Designing a minibinder against a PadR family regulator

The site on this PadR family transcriptional regulator, from a Verrucomicrobiota bacterium, mixes aromatic side chains with arginines. A binder has to cover the rings while finding partners for flexible, positively charged groups, and it has to do so without burying polar atoms of its own that have nothing to pair with. All structures and outcomes here are computed, and no statement about binding has been tested by experiment.

The target sequence: MSLTSIMPPHTPIHRFGKDLTTGSYDLIVLDVLREGPAYGYEIRRRIFTQSRGTIAWQSGTLYRVLGDLERRGLVRSAWQGRRHGRQRHYYRLTSAGQRAWREQRAQWAQFSRAVNALLGL

The starting binder, 84 residues long: EEDFEEFSSEQQIDMIMDDLEDKGLDPNPSDVKAVIAKYSEKQRRQLYSAMVRMYRKLKEEGDASPEDMKNIKKNINVIKKSLQ

Predicted complex (target, then binder):
């Protein structure tokens, strides 16, 4: 069963405005990579399925986030070969990435609770 | 129509591999040819350069099997022909 049978076609749609989501992009990617190394298509699929279809990133969005995380030393990547010449660029958390995930998750929990209280949610 | 210029060579290759996987295709010569047919000439030139850089890096580092290197070279040749 291919991934294309359970994902929407090639036109992912953002359900949330960028003004609301900009600060969460790092945390979302770091959280997916806690489950183990993954290549970009897998990361986008996991974001989509774990958000129950509400977060569907374009490739460009994902690779910009991954590039920034790698420049900051929070992830690292390497080519890994599969049978028949299939090479994919796998990303994984570094020790610094694990710490950043823990810190950012705690900050998000505190921030989201504060904002919800202010908004009466 | 994403512009490849802001992405690293590794990421440019990842984006094409994503296109293949999204369509249920494999990185073999005929499937690569089919996917790149809808790419602009600029995108195909960028991909060619990225694939050549990856090939050289893997050859220098010895990280890929001889079979993998042969398959990568076949795909590079498909992209090269699309530019002629």
């Amino acid at each position: 069963m291919s991934l294309t049978s359970i994902m929407p076609p090639h036109t992912p749609i953002h359900r949330f405005g960028k003004d609301l989501t900009t600060g969460s992009y790092d945390l979302i990617v770091l959280d997916v990579l806690r489950e183990g190394p993954a290549y970009g298509y897998e990361i986008r699929r996991r974001i989509f399925t774990q958000s129950r279809g509400t977060i569907a990133w374009q490739s460009g969005t994902l690779y910009r986030v991954l590039g920034d995380l790698e420049r900051r030393g929070l992830v690292r990547s390497a080519w890994q070969g599969r049978r028949h010449g299939r090479q994919r660029h796998y990303y994984r958390l570094t020790s610094a990435g694990q710490r950043a995930w823990r810190e950012q998750r705690a900050q998000w929990a505190q921030f989201s609770r504060a904002v919800n209280a202010l908004l009466g949610l | 129509e994403e512009d490849f210029e802001e992405f690293s060579s590794e990421q440019q290759i990842d984006m094409i591999m994503d296109d293949l996987e999204d369509k249920g295709l494999d990185p073999n010569p005929s499937d690569v040819k089919a996917v790149i047919a809808k790419y602009s000439e600029k995108q195909r030139r960028q991909l060619y350069s990225a694939m050549v850089r990856m090939y050289r890096k893997l050859k220098e580092e010895g990280d890929a099997s001889p079979e993998d290197m042969k398959n990568i070279k076949k795909n590079i040749n498909v992209i090269k022909k699309s530019l002629q």

In the starting model, the binder's first helix makes most of the interface. Its Glu10, Ile13 and Asp14 lie against the target's Trp79 and His89, its Gln11, Asp14 and Met15 gather around the target's Tyr63, and its Asp18, Glu21 and Asp22 face the target's Tyr39, Tyr41 and Arg88. Just before that helix, binder Glu6 and Phe7 meet target Arg64. This design is the current lead until a variant improves on it. Every mutation is in the binder.

With proline in place of Phe7, the predicted verdict is detrimental. From its loop, the phenylalanine covers the target's Gly60, Tyr63 and Arg64. Proline still reaches Tyr63 and Arg64 but leaves Gly60, and the binder shifts, losing the contact between its Ile13 and target Trp79, among others. A small ring that also constrains the backbone is probably a poor substitute for a broad aromatic face.

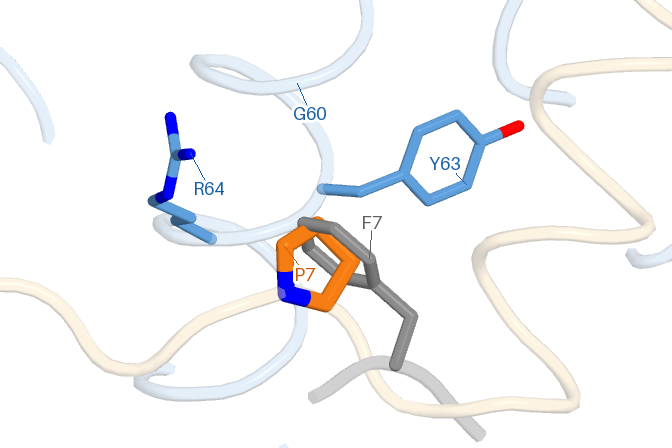
Proline in place of Phe7 beside target Gly60, Tyr63 and Arg64, with the old side chain in gray, the new one in orange and target residues in blue. Dashes in these pictures mark polar contacts in a single prediction; the description keeps to bonds found in a majority of the models.

All told, the variant with aspartate in place of Glu2 is predicted to bind the target no differently. The glutamate, near the binder's N-terminus, only grazes target Gln58 and Gly60, and the shorter aspartate makes no lasting contact. There seems to be little here to lose, and the lead stays as it is.

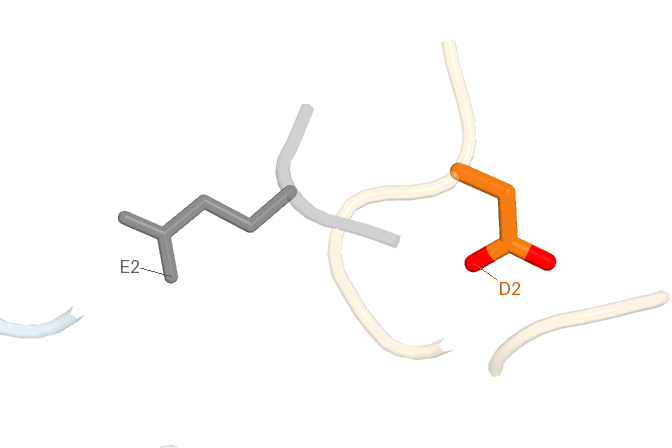
Aspartate in place of Glu2, with the old binder laid onto the new pose and no target residue close enough to draw.

Aspartate in place of Glu67 is expected to leave affinity intact. Neither side chain, in the binder's fourth helix, engages the target steadily. Some contacts elsewhere rearrange, with binder Asp22 trading a hydrogen bond to target Tyr41 for a salt bridge to Arg44, but there is no net benefit and the mutation is not kept.

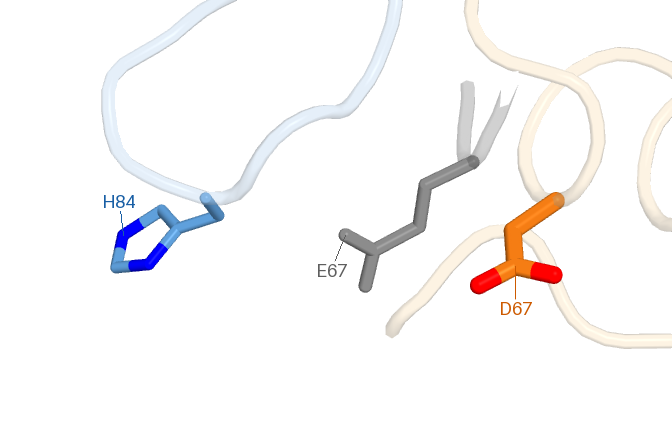
Aspartate in place of Glu67, shown with target His84.

The binder with valine in place of Ile13 and glutamine in place of Met17 should, by prediction, bind more avidly than the current lead. Both positions are in the first helix. Valine keeps the isoleucine's contact with target Trp79. The methionine lies along target Arg88 and hydrogen-bonds to it through the backbone, whereas glutamine bonds to the backbone of Gln87. Nearby, binder Asp14 gains a hydrogen bond to target Tyr91, Asp18 gives up its salt bridge to Arg88 and bonds to the backbone of Tyr41, and Asp22 moves from Tyr41 to Arg44. A polar amide may suit the exposed backbone of the target's loop, although neither mutation can be credited alone. Both are carried forward in the new lead.

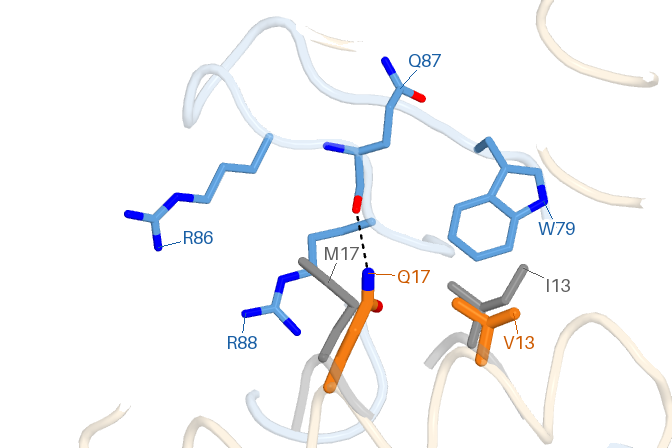
Valine in place of Ile13 and glutamine in place of Met17, with target Trp79, Arg86, Gln87 and Arg88.

Once alanine in place of Glu6 and glutamate in place of Asp18 are introduced, the predicted interaction weakens sharply. The binder can no longer be placed reliably, so there are no new contacts to read. In the lead, Glu6 forms a salt bridge with target Arg64, while Asp18 sits between the target's Tyr41 and Tyr63, pairs with Arg44 and hydrogen-bonds to Ser59, Tyr63 and the Tyr41 backbone. An extra methylene could push the carboxylate out of this close network, but the removal of the Glu6 charge may matter too.

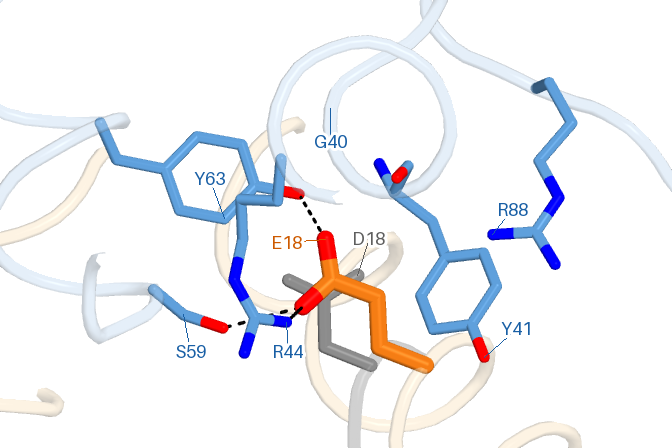
Glutamate in place of Asp18, with target Gly40, Tyr41, Arg44, Ser59, Tyr63 and Arg88.

For alanine in place of Glu6 together with histidine in place of Glu10, the computed verdict is detrimental. Alanine loses hold of target Arg64. Histidine rests against target Trp79 and His89 as the glutamate does, but the binder moves and its Asp14 loses the bond to target Tyr91. The cost cannot be divided between the mutations. Because alanine at position 6 allows a pose here, the previous collapse probably owes something to glutamate at 18.

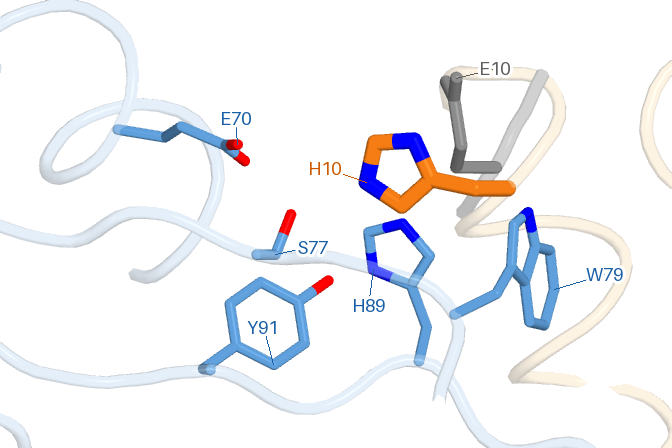
Histidine in place of Glu10, with target Glu70, Ser77, Trp79, His89 and Tyr91.

All told, the variant with glutamine in place of Glu21 is predicted to bind far more weakly. The glutamate, late in the first helix, lies against target Tyr39 and Tyr41, hydrogen-bonds to Tyr39 and forms a salt bridge with Arg88. Glutamine keeps the Tyr39 bond and the Tyr41 contact but offers Arg88 only a neutral hydrogen bond. Farther off, binder Glu6 no longer lies against target Arg64, and Asp68 loses its bond to Gln87. The missing charge may contribute in this lead, though the local change need not account for the whole drop.

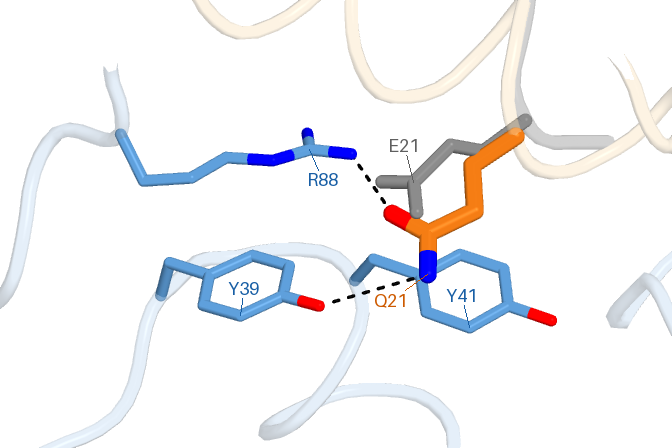
Glutamine in place of Glu21, with target Tyr39, Tyr41 and Arg88.

Tyrosine in place of Met15 is expected to lower affinity. The methionine, midway along the first helix, nestles against target Tyr63, while the tyrosine meets Ser59 instead. The binder shifts, and both its Glu6 and Phe7 lose touch with target Arg64. The rigid, bulkier ring apparently cannot occupy the space that a flexible chain fills.

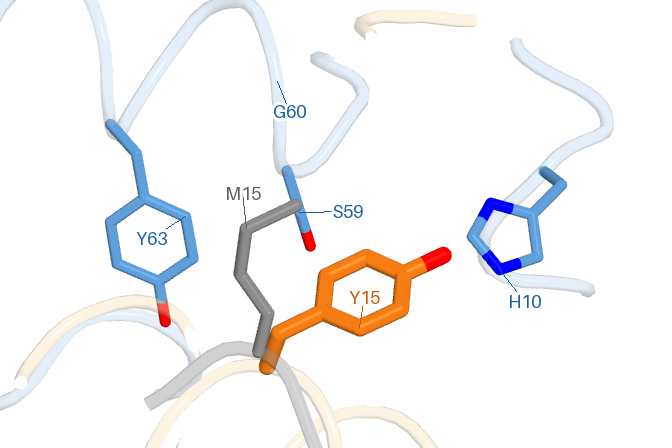
Tyrosine in place of Met15, with target His10, Ser59, Gly60 and Tyr63.

The binder with tyrosine in place of Phe7 should, in the model, bind less avidly than the current lead. The ring still covers target Gly60, Tyr63 and Arg64, and the tyrosine adds hydrogen bonds to Arg64 and the Gly60 backbone. These contacts do not explain the loss. One possibility is that the new bonds fail to repay the cost of taking a hydroxyl out of water.

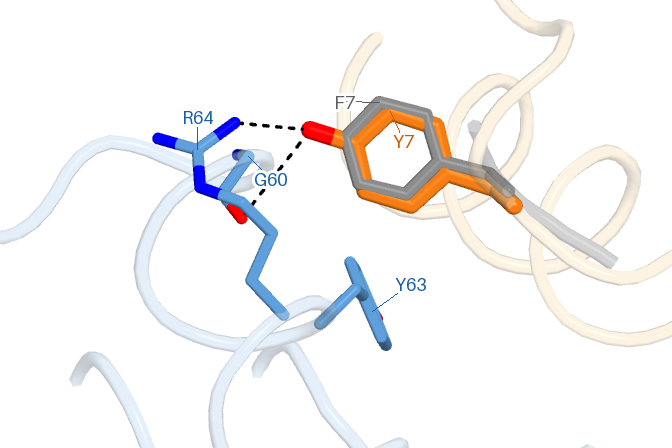
Tyrosine in place of Phe7, with target Gly60, Tyr63 and Arg64.

Once aspartate in place of Glu10 is introduced, the predicted interaction strengthens. Near the start of the first helix, aspartate keeps the glutamate's contacts with target Trp79 and His89 and adds a hydrogen bond to Trp79. The backbone of binder Glu21 also picks up a bond to target Ser2. The shorter side chain plausibly holds its carboxylate at a better distance from the indole NH, with less flexibility to give up on binding. This variant becomes the current lead.

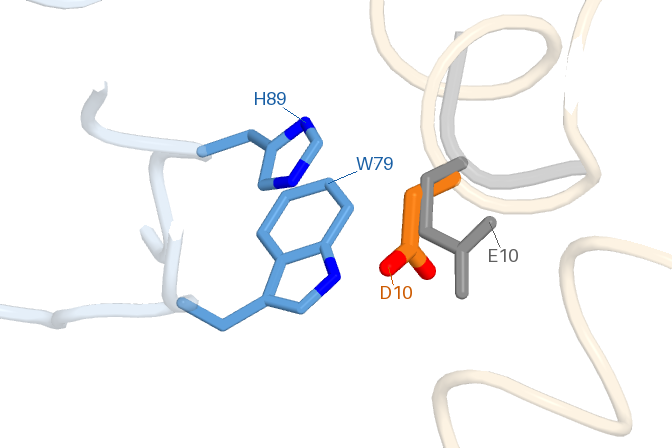
Aspartate in place of Glu10, with target Trp79 and His89.

With alanine in place of Asp14, the predicted verdict is inconsequential. The aspartate touches target Tyr63 and His89 and hydrogen-bonds to His89 and Tyr91, and alanine retains only the Tyr63 contact. Binder Asp18 also loses its links to target Arg44 and Ser59. However, binder Gln11 takes over the bond to Tyr91, which may partly compensate. A residue can look well connected and still be replaceable. The lead keeps its aspartate.

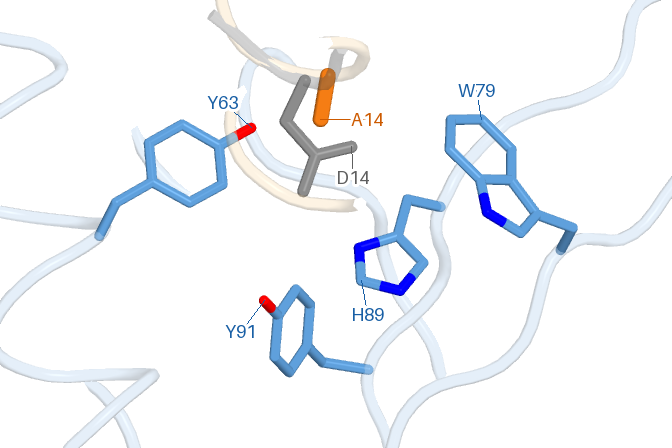
Alanine in place of Asp14, with target Tyr63, Trp79, His89 and Tyr91.

All told, the variant with glutamine in place of Glu21 and histidine in place of Gln46 is predicted to bind more weakly. Position 21 stays against target Tyr41, but its salt bridge to Arg88 becomes a hydrogen bond and its backbone bond to Ser2 disappears. Position 46, in the third helix, has no stable contact before or after. The binder shifts, its Glu6, Pro27 and Leu58 slipping off target Arg64, Arg86 and Gln87 respectively.

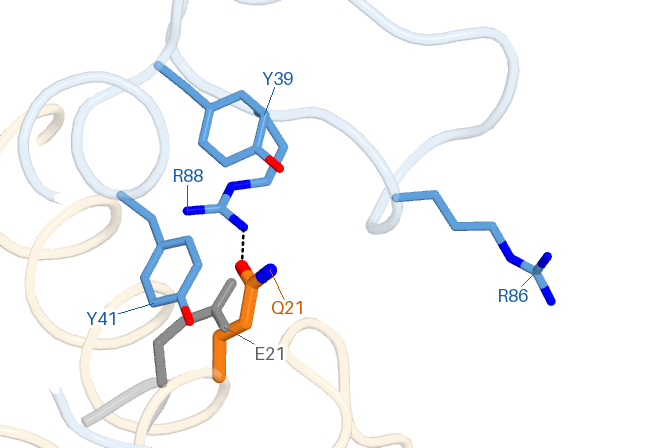
Glutamine in place of Glu21, with target Tyr39, Tyr41, Arg86 and Arg88.

Glutamine in place of Glu21, combined with glutamate in place of Ser30, is expected to leave affinity intact. Position 21 changes its contacts just as in the preceding variant, and position 30, in the second helix, stays clear of the target. This time the pose holds, and binder Gln17 gains a contact with target Arg88. The salt bridge is therefore not always required. The added glutamate restores the binder's net charge, but whether that helps is unknown. Neither mutation is kept.

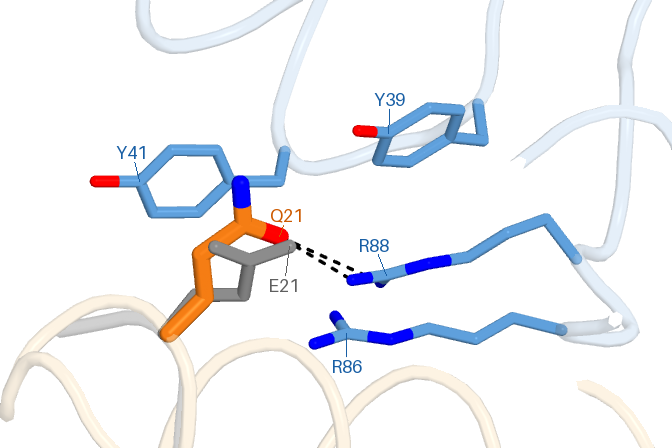
Glutamine in place of Glu21 in the variant with glutamate at 30, shown with target Tyr39, Tyr41, Arg86 and Arg88.

The binder with glutamate in place of Lys70 should bind, as modelled, as avidly as the current lead. This fourth-helix position has no persistent contact with either charge. Binder Asp68 gains a bond to the backbone of target Gly85, while Glu21 loses its bond to Ser2. Extra negative charge away from the interface brings no evident benefit here, and the lead is unchanged.

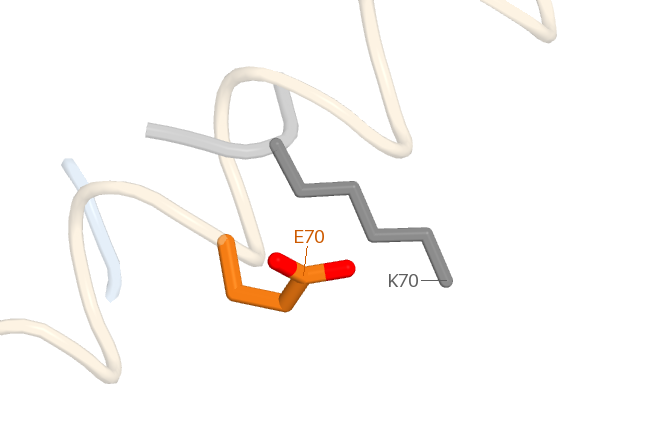
Glutamate in place of Lys70, with no target residue close enough to draw.

Once alanine in place of Asp19 and glutamine in place of Glu21 are introduced, the predicted interaction weakens greatly. Position 19 is in the first helix but does not engage the target in either form, and glutamine again reduces the salt bridge with target Arg88 to a hydrogen bond. The binder moves, losing contacts from its Glu6 to target Arg64, Asp14 to Tyr91 and Pro27 to Arg86, despite a new salt bridge from Asp3 to Arg64. Taking two acids from the helix that faces the arginines may be too much, although the alanine's share is not isolated.

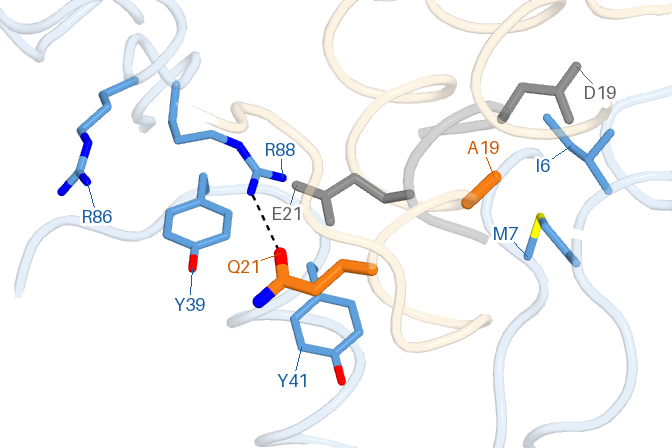
Alanine in place of Asp19 and glutamine in place of Glu21, with target Ile6, Met7, Tyr39, Tyr41, Arg86 and Arg88.

For glutamate in place of Asp22, the computed verdict is inconsequential. At this end of the first helix, both acids pair with target Arg44. The longer one gains contact with Tyr41, while the position loses its backbone hydrogen bonds to Ser2 and Thr4. The exchange appears roughly even, and the lead keeps aspartate.

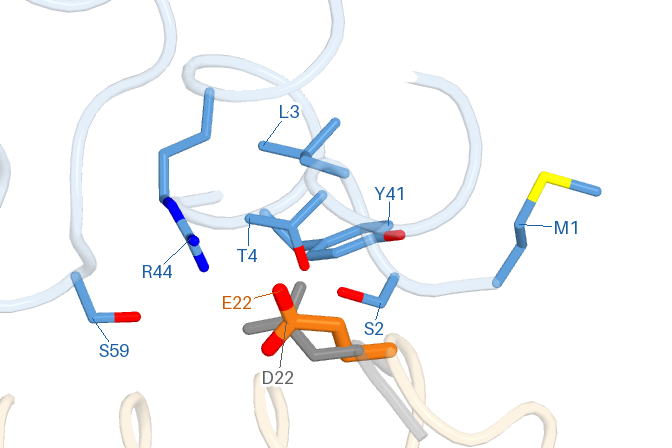
Glutamate in place of Asp22, with target Ser2, Thr4, Tyr41 and Arg44 among the residues drawn.

All told, the variant with glutamine in place of Glu21 and lysine in place of Ala34 is predicted to bind no differently. Glutamine again touches target Tyr41 and hydrogen-bonds to Arg88, position 34 in the second helix makes no lasting contact, and the rest of the interface holds. Since this variant is less negative than the lead, net charge alone cannot explain the mixed results with glutamine at 21. Its local contacts do not explain them either, but the variants that fare worse all also loosen binder Glu6 from target Arg64. Neither mutation is kept.

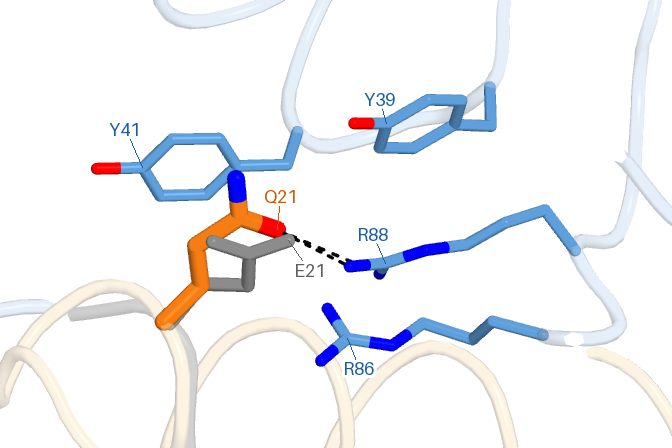
Glutamine in place of Glu21 in the variant with lysine at 34, shown with target Tyr39, Tyr41, Arg86 and Arg88.

The best design overall has aspartate in place of Glu10, valine in place of Ile13 and glutamine in place of Met17. Its interface is modelled with confidence, and it is predicted to bind far better than the starting design.

The final sequence: EEDFEEFSSDQQVDMIQDDLEDKGLDPNPSDVKAVIAKYSEKQRRQLYSAMVRMYRKLKEEGDASPEDMKNIKKNINVIKKSLQ

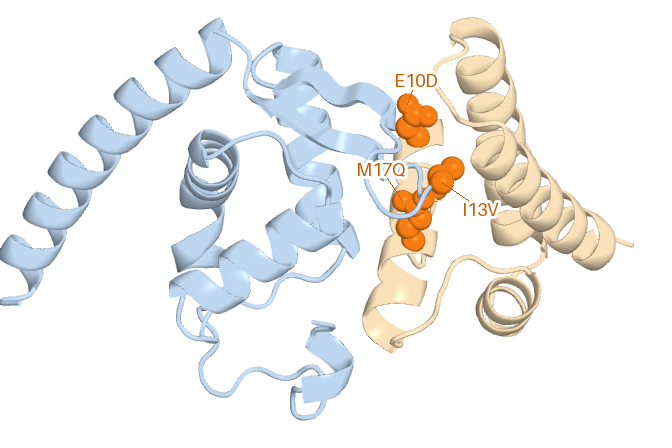
The whole final complex, with the target in pale blue, the binder in pale orange and the side chains that differ from the start as orange spheres.

The predictions favor an acidic helix fitted closely to the target's aromatic residues. At the target's Trp79 and His89, they favor a short acid at binder position 10 that can hydrogen-bond to the indole. Valine at 13 and glutamine at 17, supported only as a pair, cover Trp79 and reach the backbone of Gln87. Around target Tyr63, they favor phenylalanine at 7 and flexible methionine at 15. For the arginines, they favor keeping binder Glu6 against Arg64, Asp18 in its network around Arg44, and Glu21 against Arg88, although positions 6 and 18 are never changed alone and glutamine at 21 is tolerated in some combinations.

There is more freedom at binder position 14, which accepts alanine, and at 22, which accepts either acid, while the peripheral mutations at 2, 67 and 70 make little predicted difference. The changes to avoid are proline or tyrosine at 7, tyrosine at 15, and the removal of both acids at 19 and 21. Lengthening Asp18 or putting histidine at 10 is also disfavored, at least alongside alanine at 6. In these models, an added hydrogen bond does not guarantee a gain, and mutations that shift the binder from its pose consistently fare worse.